Client: How does a binder cover a site that mixes exposed tyrosines, acidic side chains and an open stretch of backbone? My target is the Antitoxin SocA-like Panacea domain-containing protein from Eubacteriales, possibly just one domain of it, and I have a 74-residue minibinder.

Target: MRELKLIYVINEICKYVNPGKKAMQKLIYFLQEKGFQLGYNYGIHHYGPFCSSVENDIQKLEMDGVVVREQYRNSLIIKPSQYLNLYLNDAGEIPLSSKERGALDFVLTSLCNMTPMELELLSTVHFIVKELIEKEGTANHIKVVQTVENIKGDKFSESEIEDAVKKLLDFNFIEKKRN

Starting binder: NEKEYFNKLRRKGIRAAHQAEKREEKMGISKKDALKALKKTIKKLIKKAQKKYPKSSAIKSLEKFLFKLIKAFQ

Modelled complex:
Amino acid sequence: MRELKLIYVINEICKYVNPGKKAMQKLIYFLQEKGFQLGYNYGIHHYGPFCSSVENDIQKLEMDGVVVREQYRNSLIIKPSQYLNLYLNDAGEIPLSSKERGALDFVLTSLCNMTPMELELLSTVHFIVKELIEKEGTANHIKVVQTVENIKGDKFSESEIEDAVKKLLDFNFIEKKRN
Amino acid sequence: NEKEYFNKLRRKGIRAAHQAEKREEKMGISKKDALKALKKTIKKLIKKAQKKYPKSSAIKSLEKFLFKLIKAFQ
Repeated sequence: MRELKLIYVINEICKYVNPGKKAMQKLIYFLQEKGFQLGYNYGIHHYGPFCSSVENDIQKLEMDGVVVREQYRNSLIIKPSQYLNLYLNDAGEIPLSSKERGALDFVLTSLCNMTPMELELLSTVHFIVKELIEKEGTANHIKVVQTVENIKGDKFSESEIEDAVKKLLDFNFIEKKRN
Repeated sequence: NEKEYFNKLRRKGIRAAHQAEKREEKMGISKKDALKALKKTIKKLIKKAQKKYPKSSAIKSLEKFLFKLIKAFQ
């Protein structure tokens, strides 16, 4: 079931953008955070949230000929093969809840137009804010900026990090403080 | 579980079709010879399904899918 859902998700994303492996990682990260259940467990790395199982599963799809990787500028982008839609048409129904459909629609319409750099920043900030809330009950601005800088160095400015927090609030990935 | 087994066989069919393309494109094997190898693998996959689920109506669906792969390769 995860495999079939992953193939479906990749096909839908590829209607909007052909991402490299890092961007695909971040799109799947946010898809799960919106409630599309795939069962991947993400950790934080200096290039942002990453799940090796996602990469391993995509590599298996490439080896089987379900997806292809194609050189485009400085990255290998992911594309459906000629066999992907044949497979989906015959593999049977994919039961998606209304929450899962909503999560996918959101990612397609709001996140697929972001650059890989914007996705890296947004996902890194989201992971850090979520982790700080879990550990400390809150994610104050200064600590979020410091933690991003500890992981990324000076790659992102404080104003870029602040804008990412605003986007995460606007997208309802994190809750506004009450009281 | 039966649904997952048949989808696994569909995936193996796709892999065989992909390998047939690579043999033709990269190894200079004739389309006729690559097609022959693909058909042989597909026949084996159908036999596996018949052995494991001999009374399943899904065998016909699998056959139709695997023949679509042959048609797509041609």

Consultant: It has to cover the rings while giving nearby polar groups partners. The binder's first helix runs across target Tyr83 and Tyr87, reaching the Glu93 backbone at one end and Asp64 farther along. Its third helix meets target Tyr83, Leu86, Tyr87 and Asp90. All the structures and outcomes here are model predictions, untested by experiment.

Client: Each step edits the working design, the best binder so far. What does p.Phe65Arg do?

Consultant: It brings a large predicted loss. Binder Phe65, in the third helix, rests against target Leu86, Tyr87 and Asp90, whereas the arginine version cannot be placed reliably on the target. This largely nonpolar patch probably suits a ring better than a charge, even with an aspartate nearby. Phe65 stays.

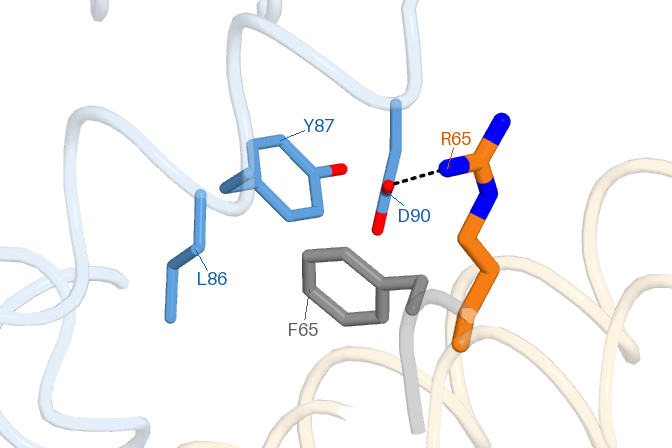
Close-up of p.Phe65Arg with target Leu86, Tyr87 and Asp90, showing the old side chain in gray, the new one in orange and target residues in blue. Only one of the repeated predictions is pictured each time, with dashes for its possible hydrogen bonds; the description keeps to bonds found in a majority of the models.

Client: And p.Ile14Val, in the first helix?

Consultant: Predicted binding is essentially unchanged. Valine, one carbon shorter, gives up target Gly65 but still meets Tyr83 and Tyr87. Elsewhere, binder Ala72 gains contact with Tyr83 and binder Asn7 loses Tyr87. Either branched side chain seems adequate for the two rings, and Ile14 remains.

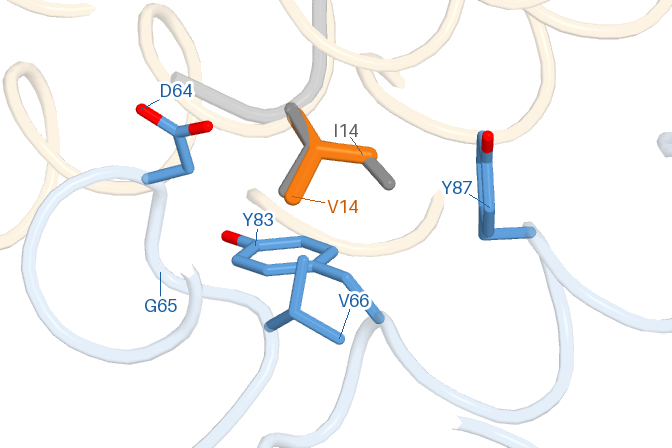
The p.Ile14Val site with target Asp64, Gly65, Val66, Tyr83 and Tyr87.

Client: What about p.Glu4Pro?

Consultant: It is expected neither to help nor to hurt. Binder Glu4 only grazes target Met1, and proline makes no lasting contact. Proline often disrupts helices, but is probably tolerated this near the start of one. The edit is not kept.

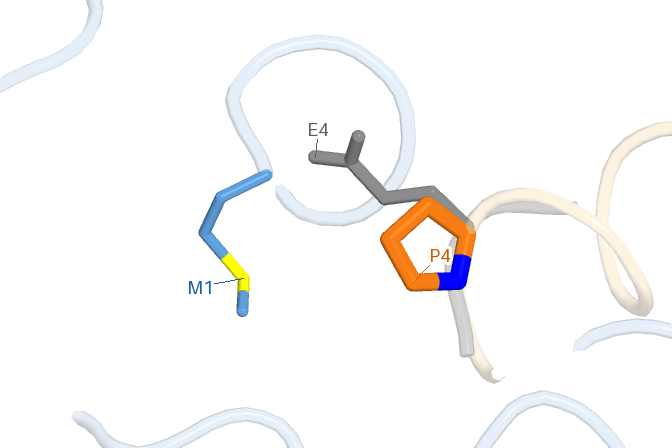
The p.Glu4Pro site beside target Met1.

Client: How does p.Asn7Gln fare?

Consultant: It is predicted to bind about as well. Binder Asn7 lies against target Tyr87 and Ala91 and hydrogen-bonds to the Ala91 backbone, while the longer glutamine just brushes Leu4 and Tyr87. Binder Ile14 also loses Gly65, and the salt bridge to target Asp90 passes from binder Lys68 to Arg10, which may partly compensate. Asn7 stays.

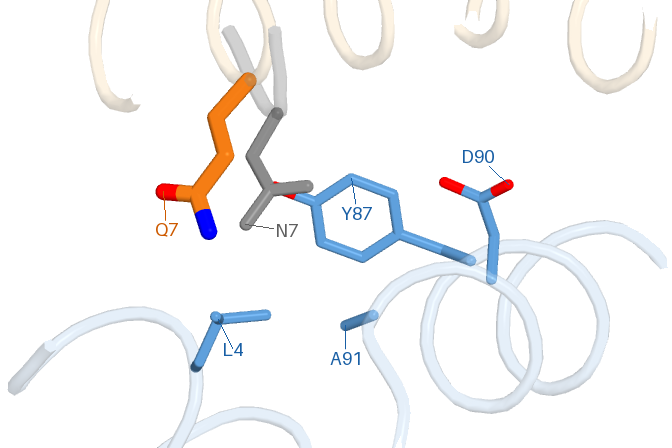
The p.Asn7Gln site with target Leu4, Tyr87, Asp90 and Ala91.

Client: What happens with p.Arg15Asn?

Consultant: There is no appreciable predicted change. Binder Arg15 forms a salt bridge with target Asp64. Asparagine replaces it with hydrogen bonds to Asp64 and the Met63 backbone, while keeping the packing and backbone-to-backbone bond with Asp64. Neutral polar contacts apparently serve as well as the charge pair. The working design keeps Arg15.

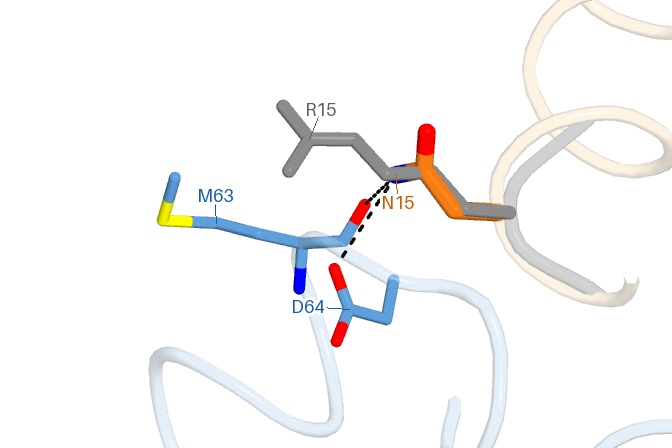
The p.Arg15Asn site with target Met63 and Asp64.

Client: And the pair p.Lys3Arg/p.Ser61Arg?

Consultant: That version is predicted to bind more tightly. Binder Lys3 hydrogen-bonds only to the backbone of target Glu93, but arginine reaches the backbones of Ala91, Gly92 and Glu93 and nestles against Gly92. Its guanidinium group has several donors, well suited to a run of carbonyls. Binder position 61, in the third helix, only skims target Asp90 before and after. The contacts point to Arg3, but neither edit is tried alone, so the credit stays with the pair. Both enter the working design.

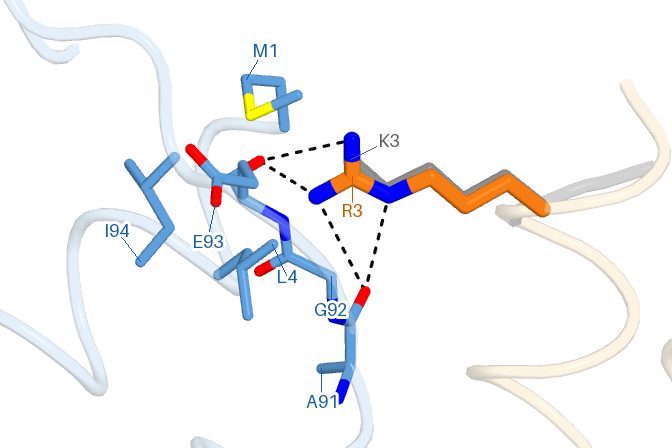
The p.Lys3Arg site with target Met1, Leu4, Ala91, Gly92, Glu93 and Ile94.

Client: What does p.Arg10Ala do to that design?

Consultant: It is expected to hurt badly. Binder Arg10 lies along target Tyr87 and Asp90, and alanine retains only Tyr87. Binder Arg3 also loses Gly92, and Asn7 loses its hydrogen bond to Ala91. The long side chain may therefore steady this whole end of the first helix. Arg10 stays.

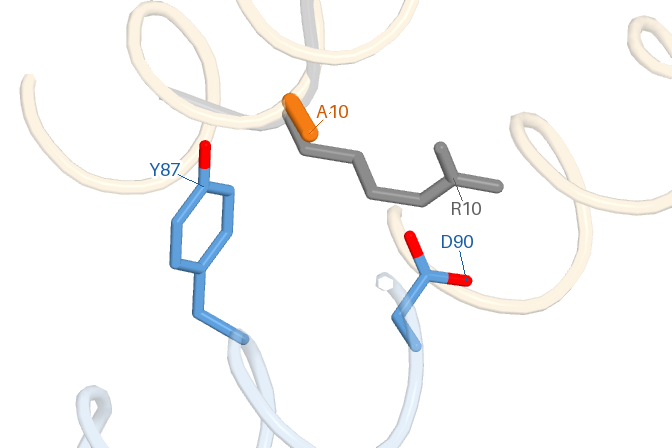
The p.Arg10Ala site with target Tyr87 and Asp90.

Client: How about p.Arg3Tyr/p.Lys68Ser?

Consultant: The predicted loss is large. At binder position 3, tyrosine holds none of arginine's bonds to the target loop. At 68, serine gives up lysine's salt bridge with target Asp90 and merely grazes Leu86. Binder Asn7 also comes away from Ala91. New links from binder Arg10 and Arg61 to Asp90 evidently fall short of compensating. Either edit, or both, could be responsible, and neither is kept.

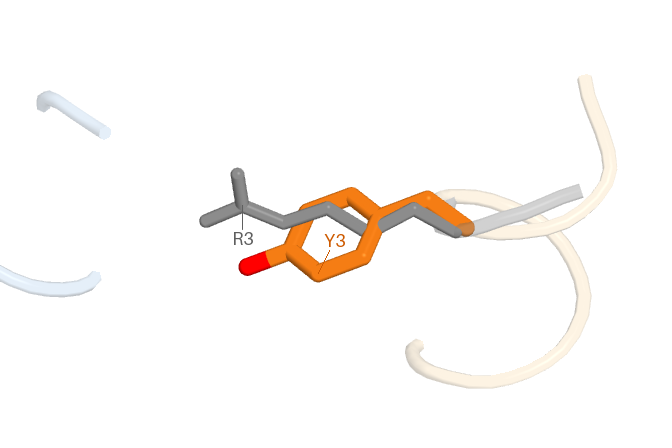
The p.Arg3Tyr site with the old binder laid onto the new pose, where no target residue is near enough to draw.

Client: And p.Arg10Asn?

Consultant: The binder is predicted to bind more weakly. Asparagine keeps contact with target Tyr87 and hydrogen-bonds to Asp90, which may be why it costs less than alanine. Even so, binder Arg3 loses its hold on Gly92 and Glu93. Both shorter replacements disturb the loop contacts, suggesting that arginine's reach matters. Arg10 is retained.

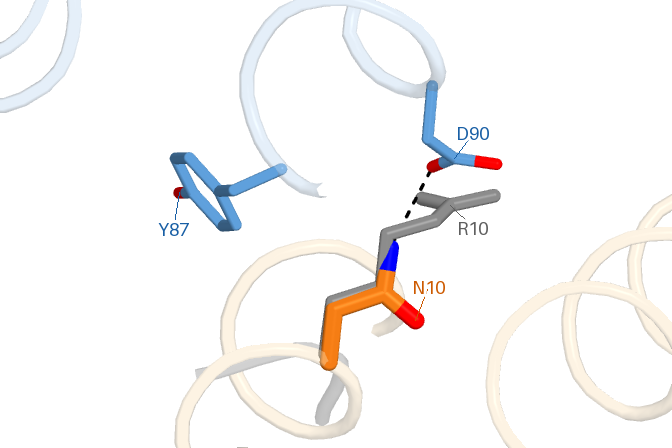
The p.Arg10Asn site with target Tyr87 and Asp90.

Client: What comes of p.Glu4Gln?

Consultant: Predicted binding holds about level. The binder loses a negative charge and a faint contact with target Met1, and glutamine finds no steady partner. As with proline, this side chain seems to matter little. Glu4 remains.

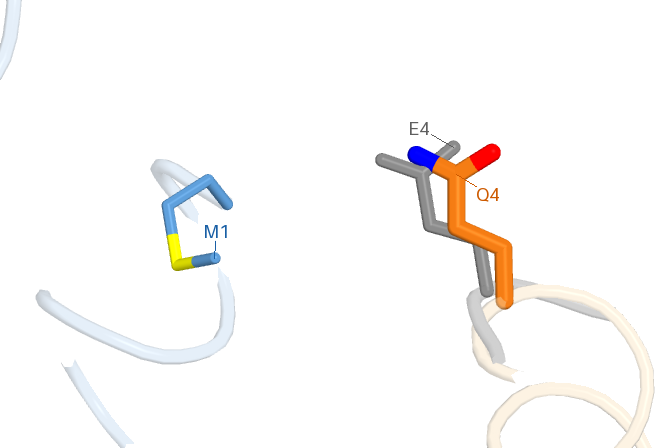
The p.Glu4Gln site beside target Met1.

Client: What about p.Asn7Phe?

Consultant: That is a predicted loss. The ring still meets target Tyr87 and Ala91 but cannot make asparagine's hydrogen bond. Glutamine loses that bond without a penalty, so the likelier problem is bulk: here binder Arg3 also loses Ala91 and Gly92. A new salt bridge from binder Arg10 to target Asp90 does not make up for it. Asn7 stays.

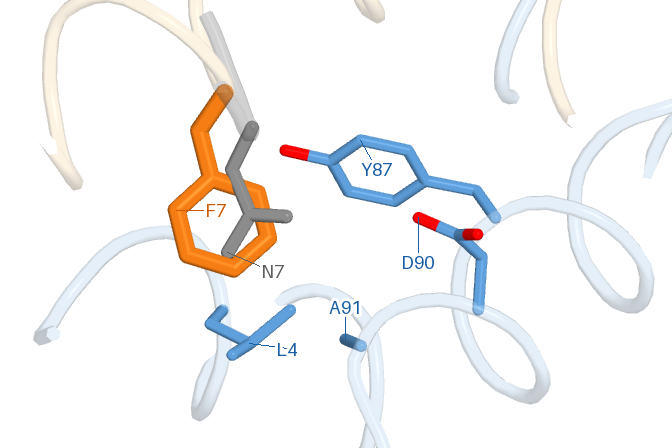
The p.Asn7Phe site with target Leu4, Tyr87, Asp90 and Ala91.

Client: And p.Arg11Leu, in the first helix?

Consultant: It is expected to help. Binder Arg11 forms salt bridges with target Glu3 and Asp64 and touches Ile7, Val66 and Tyr87, but it also sits near the positive charge of target Lys60. Leucine simply rests against Glu3 and Tyr87. Removing that repulsion, and the cost of stripping water from a charge, plausibly outweighs the lost salt bridges. Leu11 joins the working design.

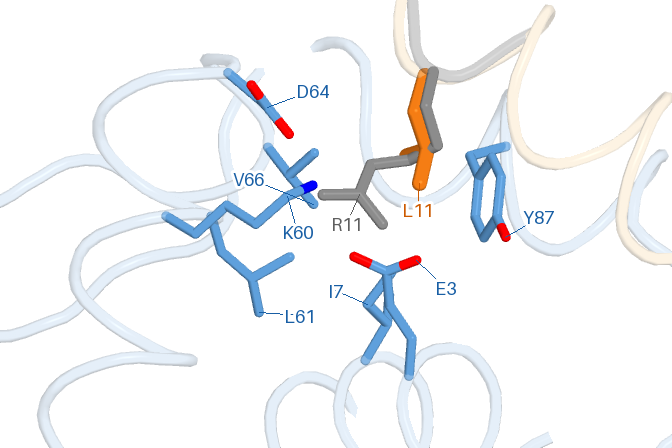
The p.Arg11Leu site with target Glu3, Ile7, Lys60, Leu61, Asp64, Val66 and Tyr87.

Client: What does p.Phe73Tyr change?

Consultant: Predicted binding hardly moves. Binder Phe73, late in the third helix, has no steady target contact, and tyrosine only brushes Tyr83. Binder Ile14 picks up target Val66 and binder Ala72 picks up Tyr83, but these additions seem too marginal to matter. Phe73 is kept.

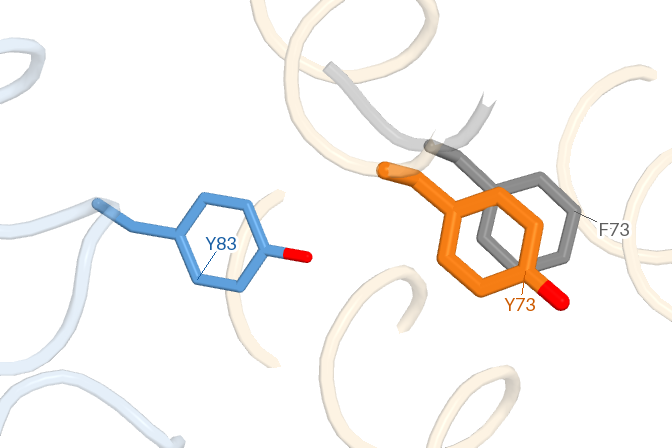
The p.Phe73Tyr site beside target Tyr83.

Client: How does p.Lys68Arg compare?

Consultant: It is predicted to bind much the same. Either side chain at binder position 68 forms a salt bridge with target Asp90, so the two positive groups appear interchangeable. Lys68 remains.

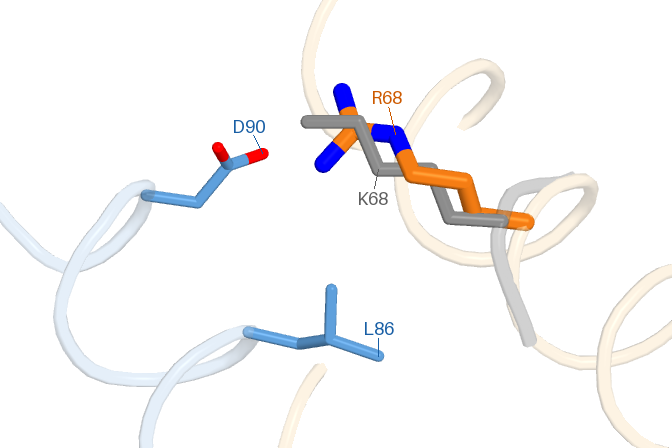
The p.Lys68Arg site with target Leu86 and Asp90.

Client: And p.Leu11Phe/p.Phe65Met?

Consultant: Together they are predicted to bind far more weakly. Binder Leu11 and Phe65 both touch target Tyr87, with Leu11 also meeting Glu3, and Phe65 meeting Leu86 and Asp90. The edited binder has no trustworthy placement, so there are no new contacts to explain the result. Phenylalanine might crowd position 11, or methionine might cover less than the ring at 65, but the effects cannot be separated. Neither is kept.

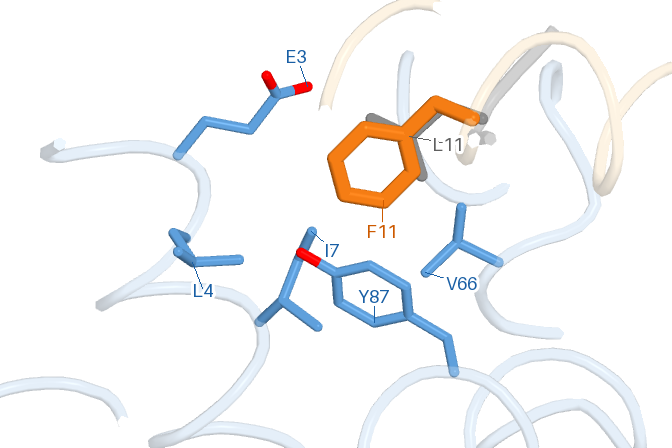
The p.Leu11Phe site with target Glu3, Leu4, Ile7, Val66 and Tyr87.

Client: Which design comes out best overall?

Consultant: The one carrying p.Lys3Arg/p.Arg11Leu/p.Ser61Arg. It is predicted to bind more tightly than the starting binder, and its interface is modelled with confidence.

Final binder: NEREYFNKLRLKGIRAAHQAEKREEKMGISKKDALKALKKTIKKLIKKAQKKYPKSSAIKRLEKFLFKLIKAFQ

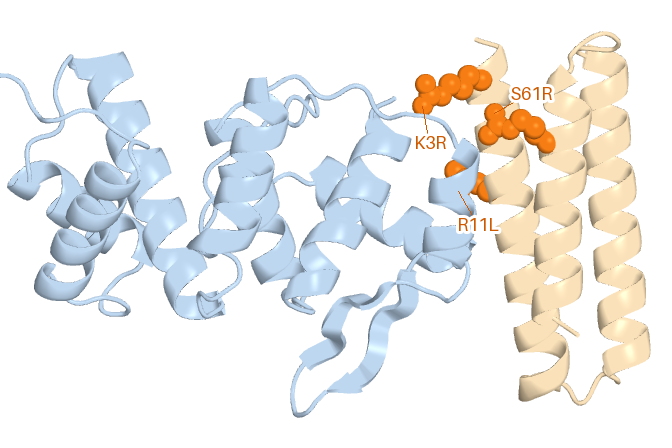
The whole final complex, with the target in pale blue, the binder in pale orange and side chains that differ from the start as orange spheres.

Client: So what does this target want from a binder?

Consultant: The predictions favor nonpolar cover around target Tyr87, from binder Phe65, Leu11 and a branched residue at 14. Binder Ala17, Glu21 and Leu69 meet target Tyr83, though no step probes them. Toward the target loop, they favor the long Arg10 along Tyr87 and Asp90, a modest amide at binder position 7, and Arg3, introduced alongside Arg61, donating hydrogen bonds to the backbone from Ala91 to Glu93.

There is latitude at the edges. Binder position 15 takes arginine or asparagine opposite target Asp64, position 68 takes lysine or arginine opposite Asp90, and positions 4 and 73 tolerate the replacements tried.

The predictions argue against arginine at binder position 65, a shortened side chain at 10, a bulky ring at 7, and the pairs p.Arg3Tyr/p.Lys68Ser and p.Leu11Phe/p.Phe65Met. At position 11, near target Lys60, they favor leucine over a positive charge, even one that makes salt bridges.